The target was a glutaredoxin domain-containing protein from Flavobacteriaceae.

Target sequence, possibly a single domain (residues unprefixed): MIRHLTLILITLLSLTAFGQNEHKHVKLQEEIKGKRYELFIENTDSISYDIFLKVDTNDFRRSSERPILQTIKGNSRVRVLTMVKLNGKPGKYTHILVVNEVSYALEIDKDFEIIDFKLDKELHNKTVTLYTKNNCTICPDAKHILTKNKISYTEYNLDQDTTNYSRIITEFKAIKPKSEFNHIPILKIENQLYNNIKSLEDFIQALREGFN

Starting antibody Fv (heavy chain H: and light chain L:, each numbered sequentially): VH: DVQLQESGPSLVKPSQTLSLTCSVTGDSITSDDWSWIRKFPGNRLEYMGYVDDDGDTYYNPSLKSRISITRDTSKNQYYLDLNSVTTEDTATYYCANYELEYWGQGTLVTVSA VL: DIVLTQSPATLSVTPGNSVSLSCRASQSVLEMLHWYQQKSHESPRLLIKFAEQLDSGIPSRFSGSGSGTDFTLSINSVETEDFGMYFCQQEDSLPFTFGGGTKLEIK

Computed backbone of the complex, before any changes:
Amino acid sequence: MIRHLTLILITLLSLTAFGQNEHKHVKLQEEIKGKRYELFIENTDSISYDIFLKVDTNDFRRSSERPILQTIKGNSRVRVLTMVKLNGKPGKYTHILVVNEVSYALEIDKDFEIIDFKLDKELHNKTVTLYTKNNCTICPDAKHILTKNKISYTEYNLDQDTTNYSRIITEFKAIKPKSEFNHIPILKIENQLYNNIKSLEDFIQALREGFN
Amino acid sequence: DVQLQESGPSLVKPSQTLSLTCSVTGDSITSDDWSWIRKFPGNRLEYMGYVDDDGDTYYNPSLKSRISITRDTSKNQYYLDLNSVTTEDTATYYCANYELEYWGQGTLVTVSA
Amino acid sequence: DIVLTQSPATLSVTPGNSVSLSCRASQSVLEMLHWYQQKSHESPRLLIKFAEQLDSGIPSRFSGSGSGTDFTLSINSVETEDFGMYFCQQEDSLPFTFGGGTKLEIK
């Protein structure tokens, strides 16, 4: 039910927005320089957060009334809006700030660590191969993580084509000789072979190590 | 209907103070902030600074302490003083509002011995 | 100071053709970028504010796009009255700064 609570929290943004204006680590900050109001989001946590920030006002000249949707990296302070106060106005505005942990594929709860590689397009230059079987309970989620994060990969299902079994045996002989049995899925990134993936957390850790 | 017009000398000698007046009509100068901009030969524009609706100022650091922007609300005018000019200060000088939406017609000031 | 780099420096075009002018900022200016036209012996004229908003009275053949560091002014079907200088200006940080300009001239 934690997965449903996570999805419900996302879909209930408007209902929890007033309670979410205050977050332990992610704060809206204001710097005023004459007529110029600069709004910053500071994230004092080590993990990234996605924000929704809507500012409502009649007192400012600004580019758009649309909400700001942005990922704020850990240990950063980012200017997200500059507004210019209209002369004769008191400079009042209200806001709704909603803060969520960065959501790659959040079917898996608190043991799941968010991989922060979606901002580095150079990481997608690596060759990724995934060996799967039909009775692999974590394989659907592993593939979802790859697809959601736009990581191109080749899947070889060991139950669908016997040549895939010969292929993986060849890989083990080249990279990790004498491996008799491996957990499924088996992940290959470039010339590194990850064959001890027992959980989705292990899979995420293997991605981190392979994309370093 | 806001209109701005620069006035002042067209020739200034090196080491003197360049002084310009911007006359504002169609609105009170206390209802906006007011800027000075200059355009050098070769089409380079430089923002010089502003005076705000409370009479406080901002100056471009590139002009250091040579610049002064003041105003006279009773005349609905604001002023530029640029001290210790050199030939490098030869430019067309514009007054404008803060948003740089309303501009004066510009006045060419030549700094020459 | 934020440096705005405009390209090309000069653009020669036959009336009726469409053009795009580029402005690149040395750091993000969000959407706080404006476009001006200046014809010979005239003051600058505001065309586009906040990257994409047409100022009042500006013909719809002008349009702007971009955010952050890369901005474009487009003129659909250039008319003879459009020739002159074009400047971008950032309002994100003081001092405000201008690009070096693009001269649009008749081919």
């Amino acid at each position: 039910m934690i997965r449903h609570l996570t999805l419900i929290l996302i879909t209930l943004l408007s209902l929890t927005a007033f309670g979410q204006n205050e977050h332990k680590h992610v704060k809206l900050q204001e710097e005023i320089k004459g007529k110029r109001y600069e709004l910053f989001i500071e994230n004092t946590d080590s993990i990234s957060y996605d924000i929704f920030l809507k500012v409502d006002t009649n007192d400012f000249r600004r580019s758009s009334e649309r909400p700001i949707l942005q990922t704020i990296k850990g240990n950063s302070r980012v200017r997200v809006l500059t507004m210019v106060k209209l002369n004769g106005k008191p400079g009042k505005y209200t806001h709704i700030l909603v803060v969520n942990e960065v959501s790659y594929a959040l079917e898996i709860d608190k043991d799941f660590e968010i991989i922060d590689f979606k901002l580095d397009k150079e990481l997608h230059n690596k060759t990724v191969t995934l060996y799967t079987k039909n009775n692999c309970t974590i394989c659907p989620d592993a593939k979802h993580i790859l697809t959601k994060n736009k990581i191109s990969y080749t899947e070889y299902n060991l139950d669908q084509d016997t040549t895939n079994y010969s292929r993986i045996i060849t890989e083990f002989k080249a990279i990790k000789p004498k491996s008799e049995f491996n957990h499924i899925p088996i992940l290959k990134i470039e010339n590194q072979l990850y064959n001890n993936i027992k959980s989705l957390e292990d899979f995420i850790q293997a991605l981190r190590e392979g994309f370093n | 209907d806001v209109q701005l017009q620069e006035s002042g000398p067209s020739l200034v000698k090196p080491s003197q103070t360049l002084s310009l007046t911007c006359s504002v009509t169609g609105d009170s100068i206390t209802s906006d902030d007011w800027s000075w901009i200059r355009k050098f030969p070769g089409n380079r524009l430089e923002y010089m600074g502003y005076v705000d609706d409370d009479g406080d100022t901002y100056y471009n650091p590139s002009l250091k302490s040579r610049i002064s922007i003041t105003r006279d609300t009773s005349k609905n005018q604001y002023y530029l003083d640029l001290n210790s000019v050199t030939t490098e200060d030869t430019a067309t000088y514009y007054c404008a509002n803060y948003e740089l939406e309303y501009w004066g017609q510009g006045t060419l000031v030549t700094v020459s011995a | 100071d934020i440096v705005l780099t405009q390209s090309p420096a000069t653009l020669s075009v036959t009336p009726g053709n469409s053009v795009s002018l580029s402005c690149r900022a040395s750091q993000s200016v969000l959407e706080m970028l404006h476009w001006y036209q200046q014809k010979s012996h005239e003051s600058p004229r505001l065309l586009i504010k906040f990257a994409e908003q047409l100022d009042s009275g500006i013909p719809s053949r002008f349009s702007g796009s971009g955010s952050g560091t890369d901005f474009t002014l487009s003129i659909n079907s250039v008319e003879t009255e459009d020739f002159g200088m074009y400047f971008c200006q950032q309002e994100d940080s003081l001092p405000f700064t201008f690009g070096g300009g693009t001269k649009l001239e008749i081919k």

All structures and binding changes were computed, and none was measured in the laboratory.

## Mutant 1: L:E31 and L:E91

Combining E to T at position L:31 (CDR-L1) with E to M at position L:91 (CDR-L3) gave a prediction far worse than the starting design, which remained the running best. L:E31 had only grazed the target's S63, whereas L:E91 had formed a salt bridge with R61 and a backbone hydrogen bond to R36. The mutant could not be placed reliably on the target. Methionine cannot pair with arginine's charge, a plausible cause, although the two mutations were not separated.

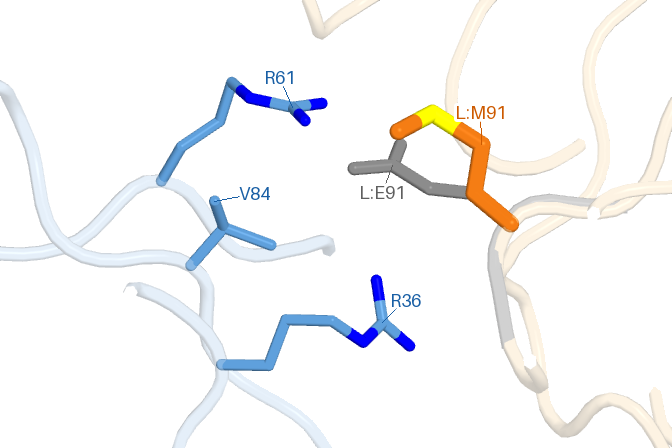
E to M at L:91, laid onto the earlier pose near R36, R61 and V84, with the old side chain gray, the new one orange and target residues blue. The close-ups each come from a single predicted structure, whose polar contacts are dashed; the text counts only contacts that most of the models share.

## Mutant 2: L:S93

With S to N at position L:93, in CDR-L3, the binder was predicted to hold the target about as before. Both small polar side chains made only marginal contact with R36, so the exchange apparently had little to alter. It was not retained.

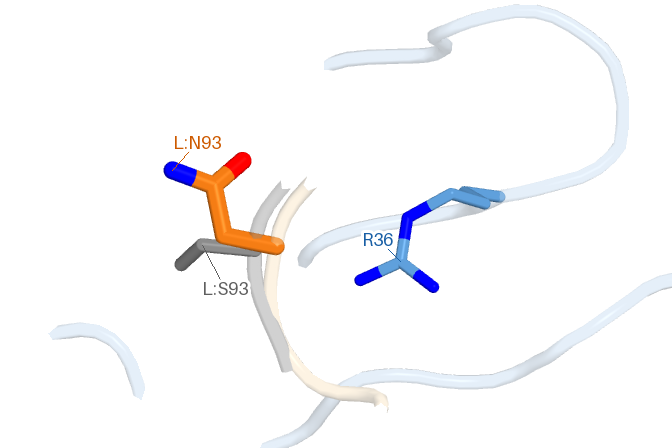
S to N at L:93, beside R36.

## Mutant 3: L:L30 and L:M32

The CDR-L1 pair of L to F at position L:30 and M to V at position L:32 was predicted to bind far more loosely than the running best, and was discarded. L:L30 had rested against R79 and L81, and L:M32 against T82, but the mutant had no dependable binding mode. A bulkier ring and a shorter, branched side chain may together have spoiled the fit to this stretch of the target.

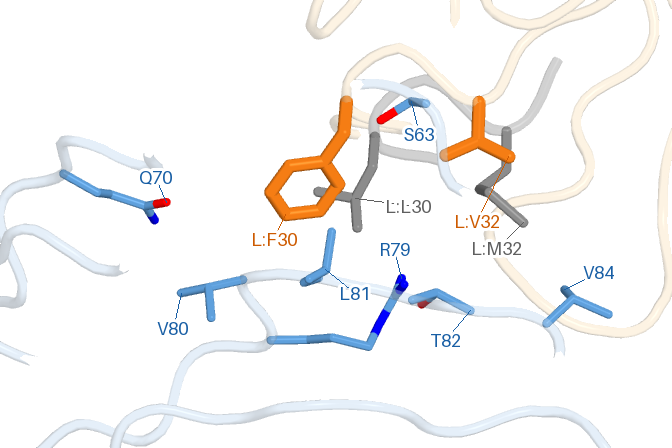
L to F at L:30 and M to V at L:32, shown with S63, Q70, R79, V80, L81, T82 and V84.

## Mutant 4: L:E31

The mutation E to Y at position L:31 was expected to weaken the complex, and the running best stood. Tyrosine packed against S63, which glutamate had scarcely reached, so the added contact did not explain the result. Giving up a negative charge near an arginine-rich surface may have cost more than the ring supplied.

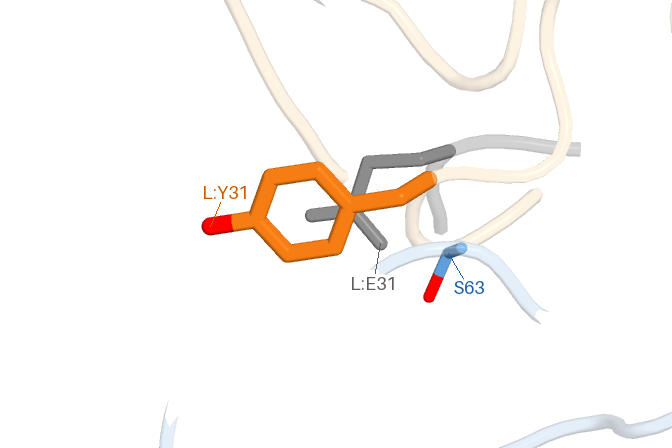
E to Y at L:31, beside S63.

## Mutant 5: L:D92

The sequence containing D to P at position L:92, in CDR-L3, bound far more loosely in the prediction and was dropped. Aspartate had made a salt bridge with R79 and a backbone hydrogen bond to R36, and no credible pose emerged without it. Proline lacks both the charge and a backbone NH, and it restricts loop geometry, any of which could have mattered.

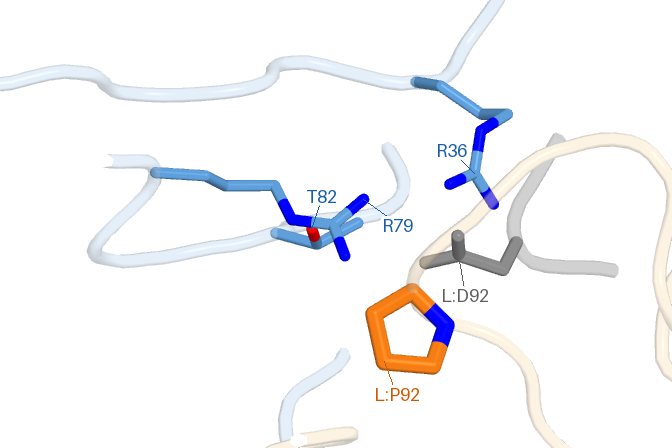
D to P at L:92, shown with R36, R79 and T82.

## Mutant 6: L:L30

Tested alone, L to F at position L:30 came out behind the running best in the model and was set aside. Leucine's packing on R79 and L81 gave way to glancing contacts with R79 and V80, and the pose shifted. The salt bridge to K35 passed from H:D33 to H:E99, while L:E31 paired with R66 and L:S93 hydrogen-bonded to R79, evidently without compensating. The loss was smaller than in mutant 3, suggesting that valine at L:32 had added to the damage there.

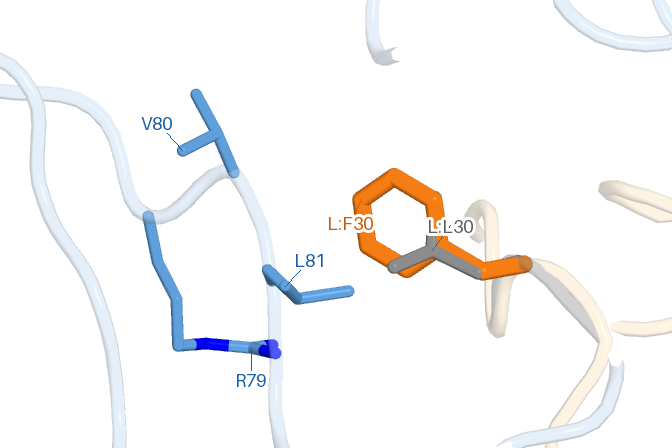
L to F at L:30 near R79, V80 and L81, with the old binder laid onto the new pose.

## Mutant 7: L:L30

For L to H at position L:30, the computed verdict was no real difference, and leucine stayed. Histidine also gave up the packing on R79 and L81, merely brushing S63. Again K35 exchanged H:D33 for H:E99 and L:E31 paired with R66, while H:T57 gained a backbone hydrogen bond to K33. Leucine's packing therefore seemed replaceable, and the smaller, more polar ring was perhaps easier to accommodate than phenylalanine.

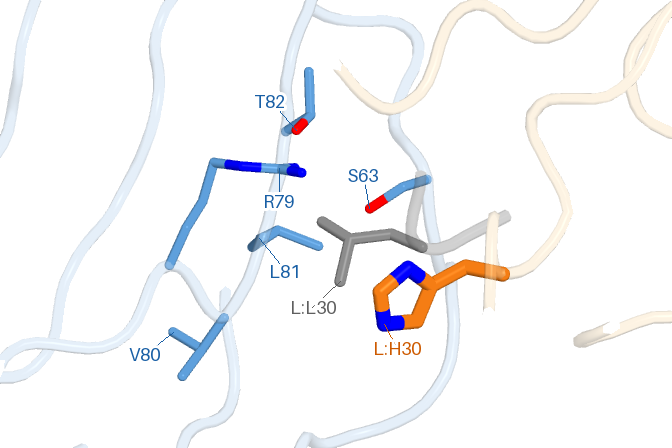
L to H at L:30, shown with S63, R79, V80, L81 and T82.

## Mutant 8: H:Y50

Once Y to W at position H:50, in CDR-H2, was introduced, the binder was predicted to grip the target more tightly, and this mutant became the running best. Neither residue touched the target consistently. Elsewhere, L:F96 began to pack against R36, and H:D33 stopped packing against K35. The larger indole may have acted indirectly, by adjusting neighbouring side chains where the two antibody chains meet.

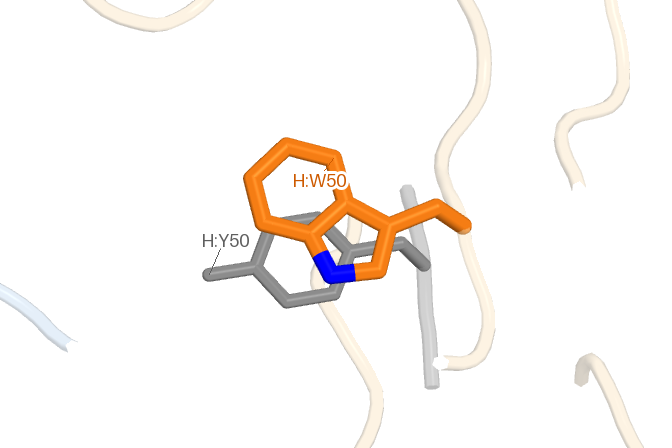
Y to W at H:50, with no target residue close enough to be drawn.

## Mutant 9: L:D92

The mutation D to E at position L:92 was predicted to bind more tightly than the running best and was carried forward. In that design, aspartate had a backbone hydrogen bond to R36, a salt bridge with R79 and a hydrogen bond to T82. Glutamate kept these and added packing and a backbone hydrogen bond with R79. Unlike proline, it preserved the charge and backbone NH, and its extra methylene probably improved its reach along the arginine. The gain came despite lost hydrogen bonds from H:Y98 to R36 and L:S28 to R79, and the loss of L:F96 packing on R36.

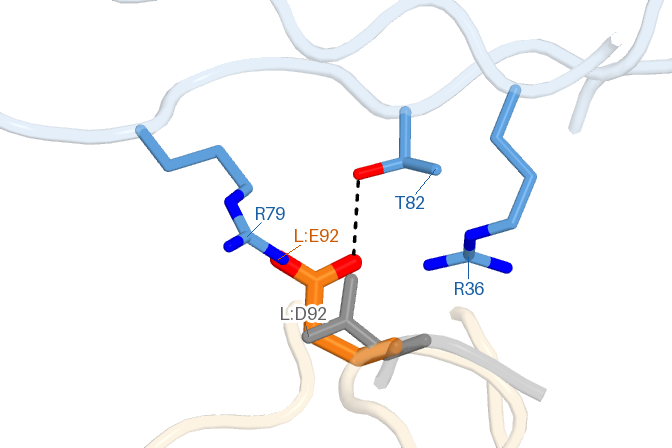
D to E at L:92, shown with R36, R79 and T82.

## Mutant 10: L:F50

The mutation F to Y at position L:50, in CDR-L2, was expected to weaken the complex and was not kept. Phenylalanine had lain against R61, R62 and S63, whereas tyrosine retained only R62 and S63. H:Y98 took up packing on R61, but H:D33 and H:D53 lost their contacts with N87. The added hydroxyl may have made the ring too long to sit well beside R61.

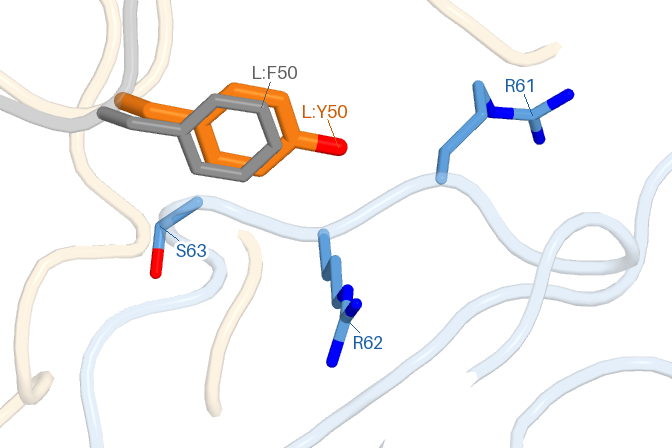
F to Y at L:50, shown with R61, R62 and S63.

## Mutant 11: L:E91

The sequence containing E to Q at position L:91 was modelled as binding far more loosely and was rejected. In place of glutamate's salt bridge with R61 and backbone hydrogen bond to R36, there was no trustworthy pose at all. Glutamine has nearly the same shape but is neutral, which pointed to the charge as the requirement. Mutant 1, with methionine here, agreed with that reading.

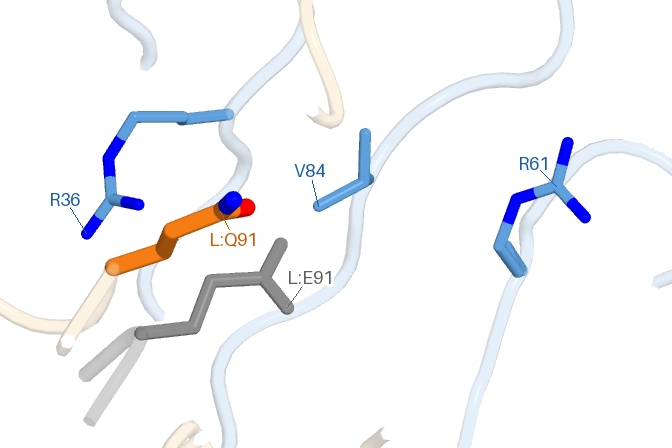
E to Q at L:91, shown with R36, R61 and V84.

## Mutant 12: H:D53 and L:E52

Together, D to M at position H:53 (CDR-H2) and E to P at position L:52 (CDR-L2) were predicted to finish level with the running best, which was unchanged. H:D53 had paired with K35 and packed on N87, while methionine only skimmed K35 and K85. Proline lost the L:E52 salt bridge with R66. As the pose moved, H:D32 took over from H:D33 in pairing with K35 and hydrogen-bonding to N87, H:D33 bonded to the K35 backbone, and L:L30 left L81. Neighbouring acids in CDR-H1 thus seemed able to cover for one another.

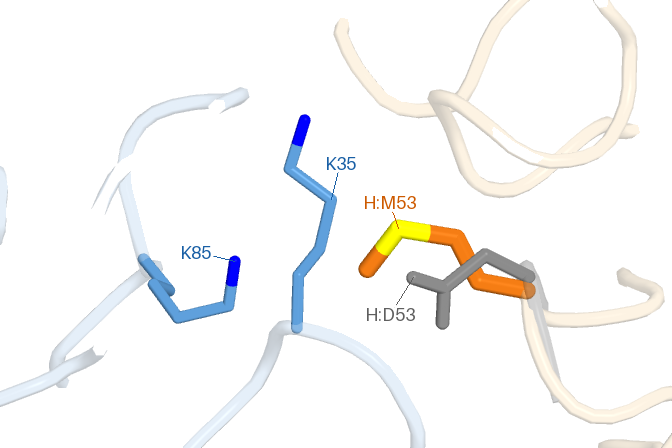
D to M at H:53 near K35 and K85, with the old binder laid onto the new pose.

## Mutant 13: L:M32

For M to E at position L:32, the prediction was far worse, and methionine was kept. Packing against T82 was traded for a hydrogen bond to S63. Contacts from L:L30 to L81 and H:D33 to N87 also disappeared, although H:Y98 and L:F96 regained R36. Taken with the valine in mutant 3, this suggested a need for a long, nonpolar side chain, even on so basic a surface.

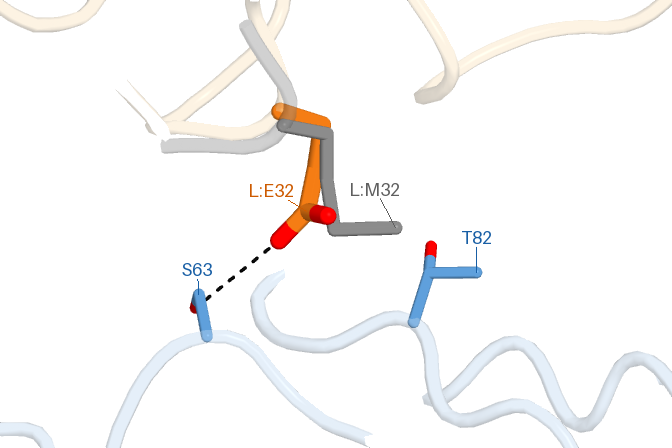
M to E at L:32, shown with S63 and T82.

## Mutant 14: L:F50

With F to N at position L:50, the binder was predicted to hold the target more tightly, making this the new running best. Phenylalanine had only packed against R61, R62 and S63. Asparagine still packed on R61, but also hydrogen-bonded to it and to the R62 backbone. The pose shifted, with H:D32 replacing H:D33 at K35 and N87, H:D33 bonding to the K35 backbone, and H:D53 losing its salt bridge. Given the tyrosine result, a compact amide seemed to reach polar groups that a long ring could not.

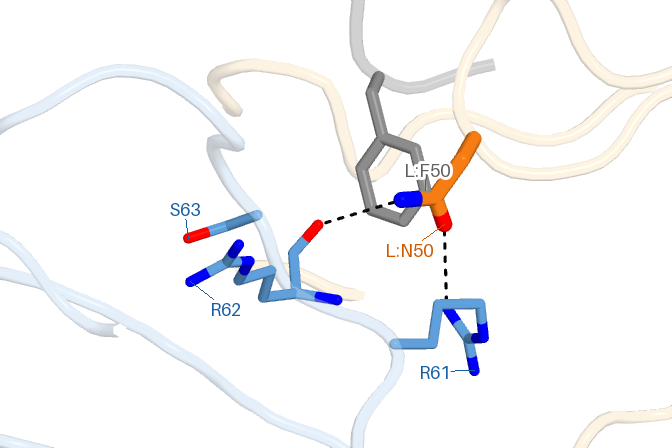
F to N at L:50, shown with R61, R62 and S63.

## Mutant 15: L:S93 and L:L94

The CDR-L3 pair of S to N at position L:93 and L to F at position L:94 was computed to bind more tightly than the running best and was retained. Asparagine kept the hydrogen bond that serine by then made to R79, while phenylalanine touched R36 less than leucine had. The gains lay elsewhere: H:W50 and L:F96 packed against R36 and H:Y58 against K33, although H:Y98 left K35. Asparagine alone had been neutral in mutant 2, hinting at a role for phenylalanine, but that background differed and neither mutation could be credited individually.

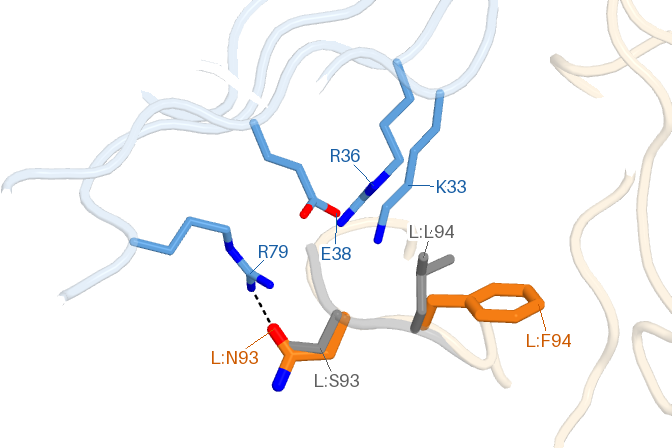
S to N at L:93 and L to F at L:94, shown with K33, R36, E38 and R79.

## The final design and the target's preferences

Mutant 15 was the best design overall, carrying H:W50, L:N50, L:E92, L:N93 and L:F94. It was predicted to bind far better than the start, with a confidently modelled interface.

Final sequence: VH: DVQLQESGPSLVKPSQTLSLTCSVTGDSITSDDWSWIRKFPGNRLEYMGWVDDDGDTYYNPSLKSRISITRDTSKNQYYLDLNSVTTEDTATYYCANYELEYWGQGTLVTVSA VL: DIVLTQSPATLSVTPGNSVSLSCRASQSVLEMLHWYQQKSHESPRLLIKNAEQLDSGIPSRFSGSGSGTDFTLSINSVETEDFGMYFCQQEENFPFTFGGGTKLEIK

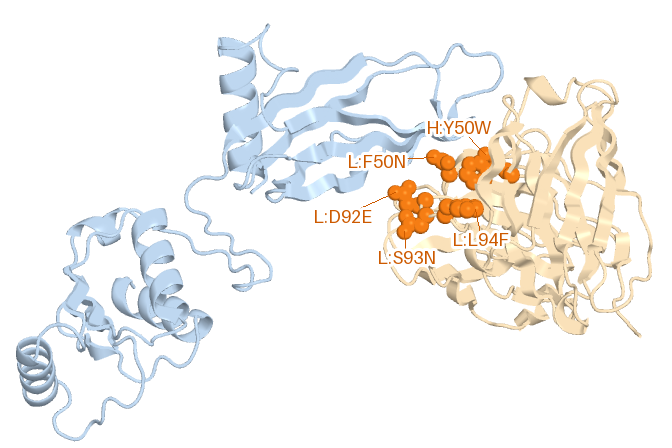
The whole final complex, with the target pale blue, the binder pale orange and side chains differing from the start as orange spheres.

The predictions favored well-placed acids against the target's basic residues: L:E91 for R61, L:E92 for R79, and H:D32 and H:E99 for K35, the latter also reaching R61. Both CDR-L3 glutamates made backbone hydrogen bonds to R36. A compact amide at L:50 suited R61 and the R62 backbone, and methionine at L:32 suited R62, S63 and T82. Aromatic residues completed the interface, with H:W50, H:Y58 and L:F96 packing against K33 or R36, and H:Y98 against V84.

The predictions disfavored neutralizing L:E91, placing proline at L:92, and putting glutamate, or probably valine, at L:32. Phenylalanine at L:30 and tyrosine at L:31 or L:50 were also best avoided.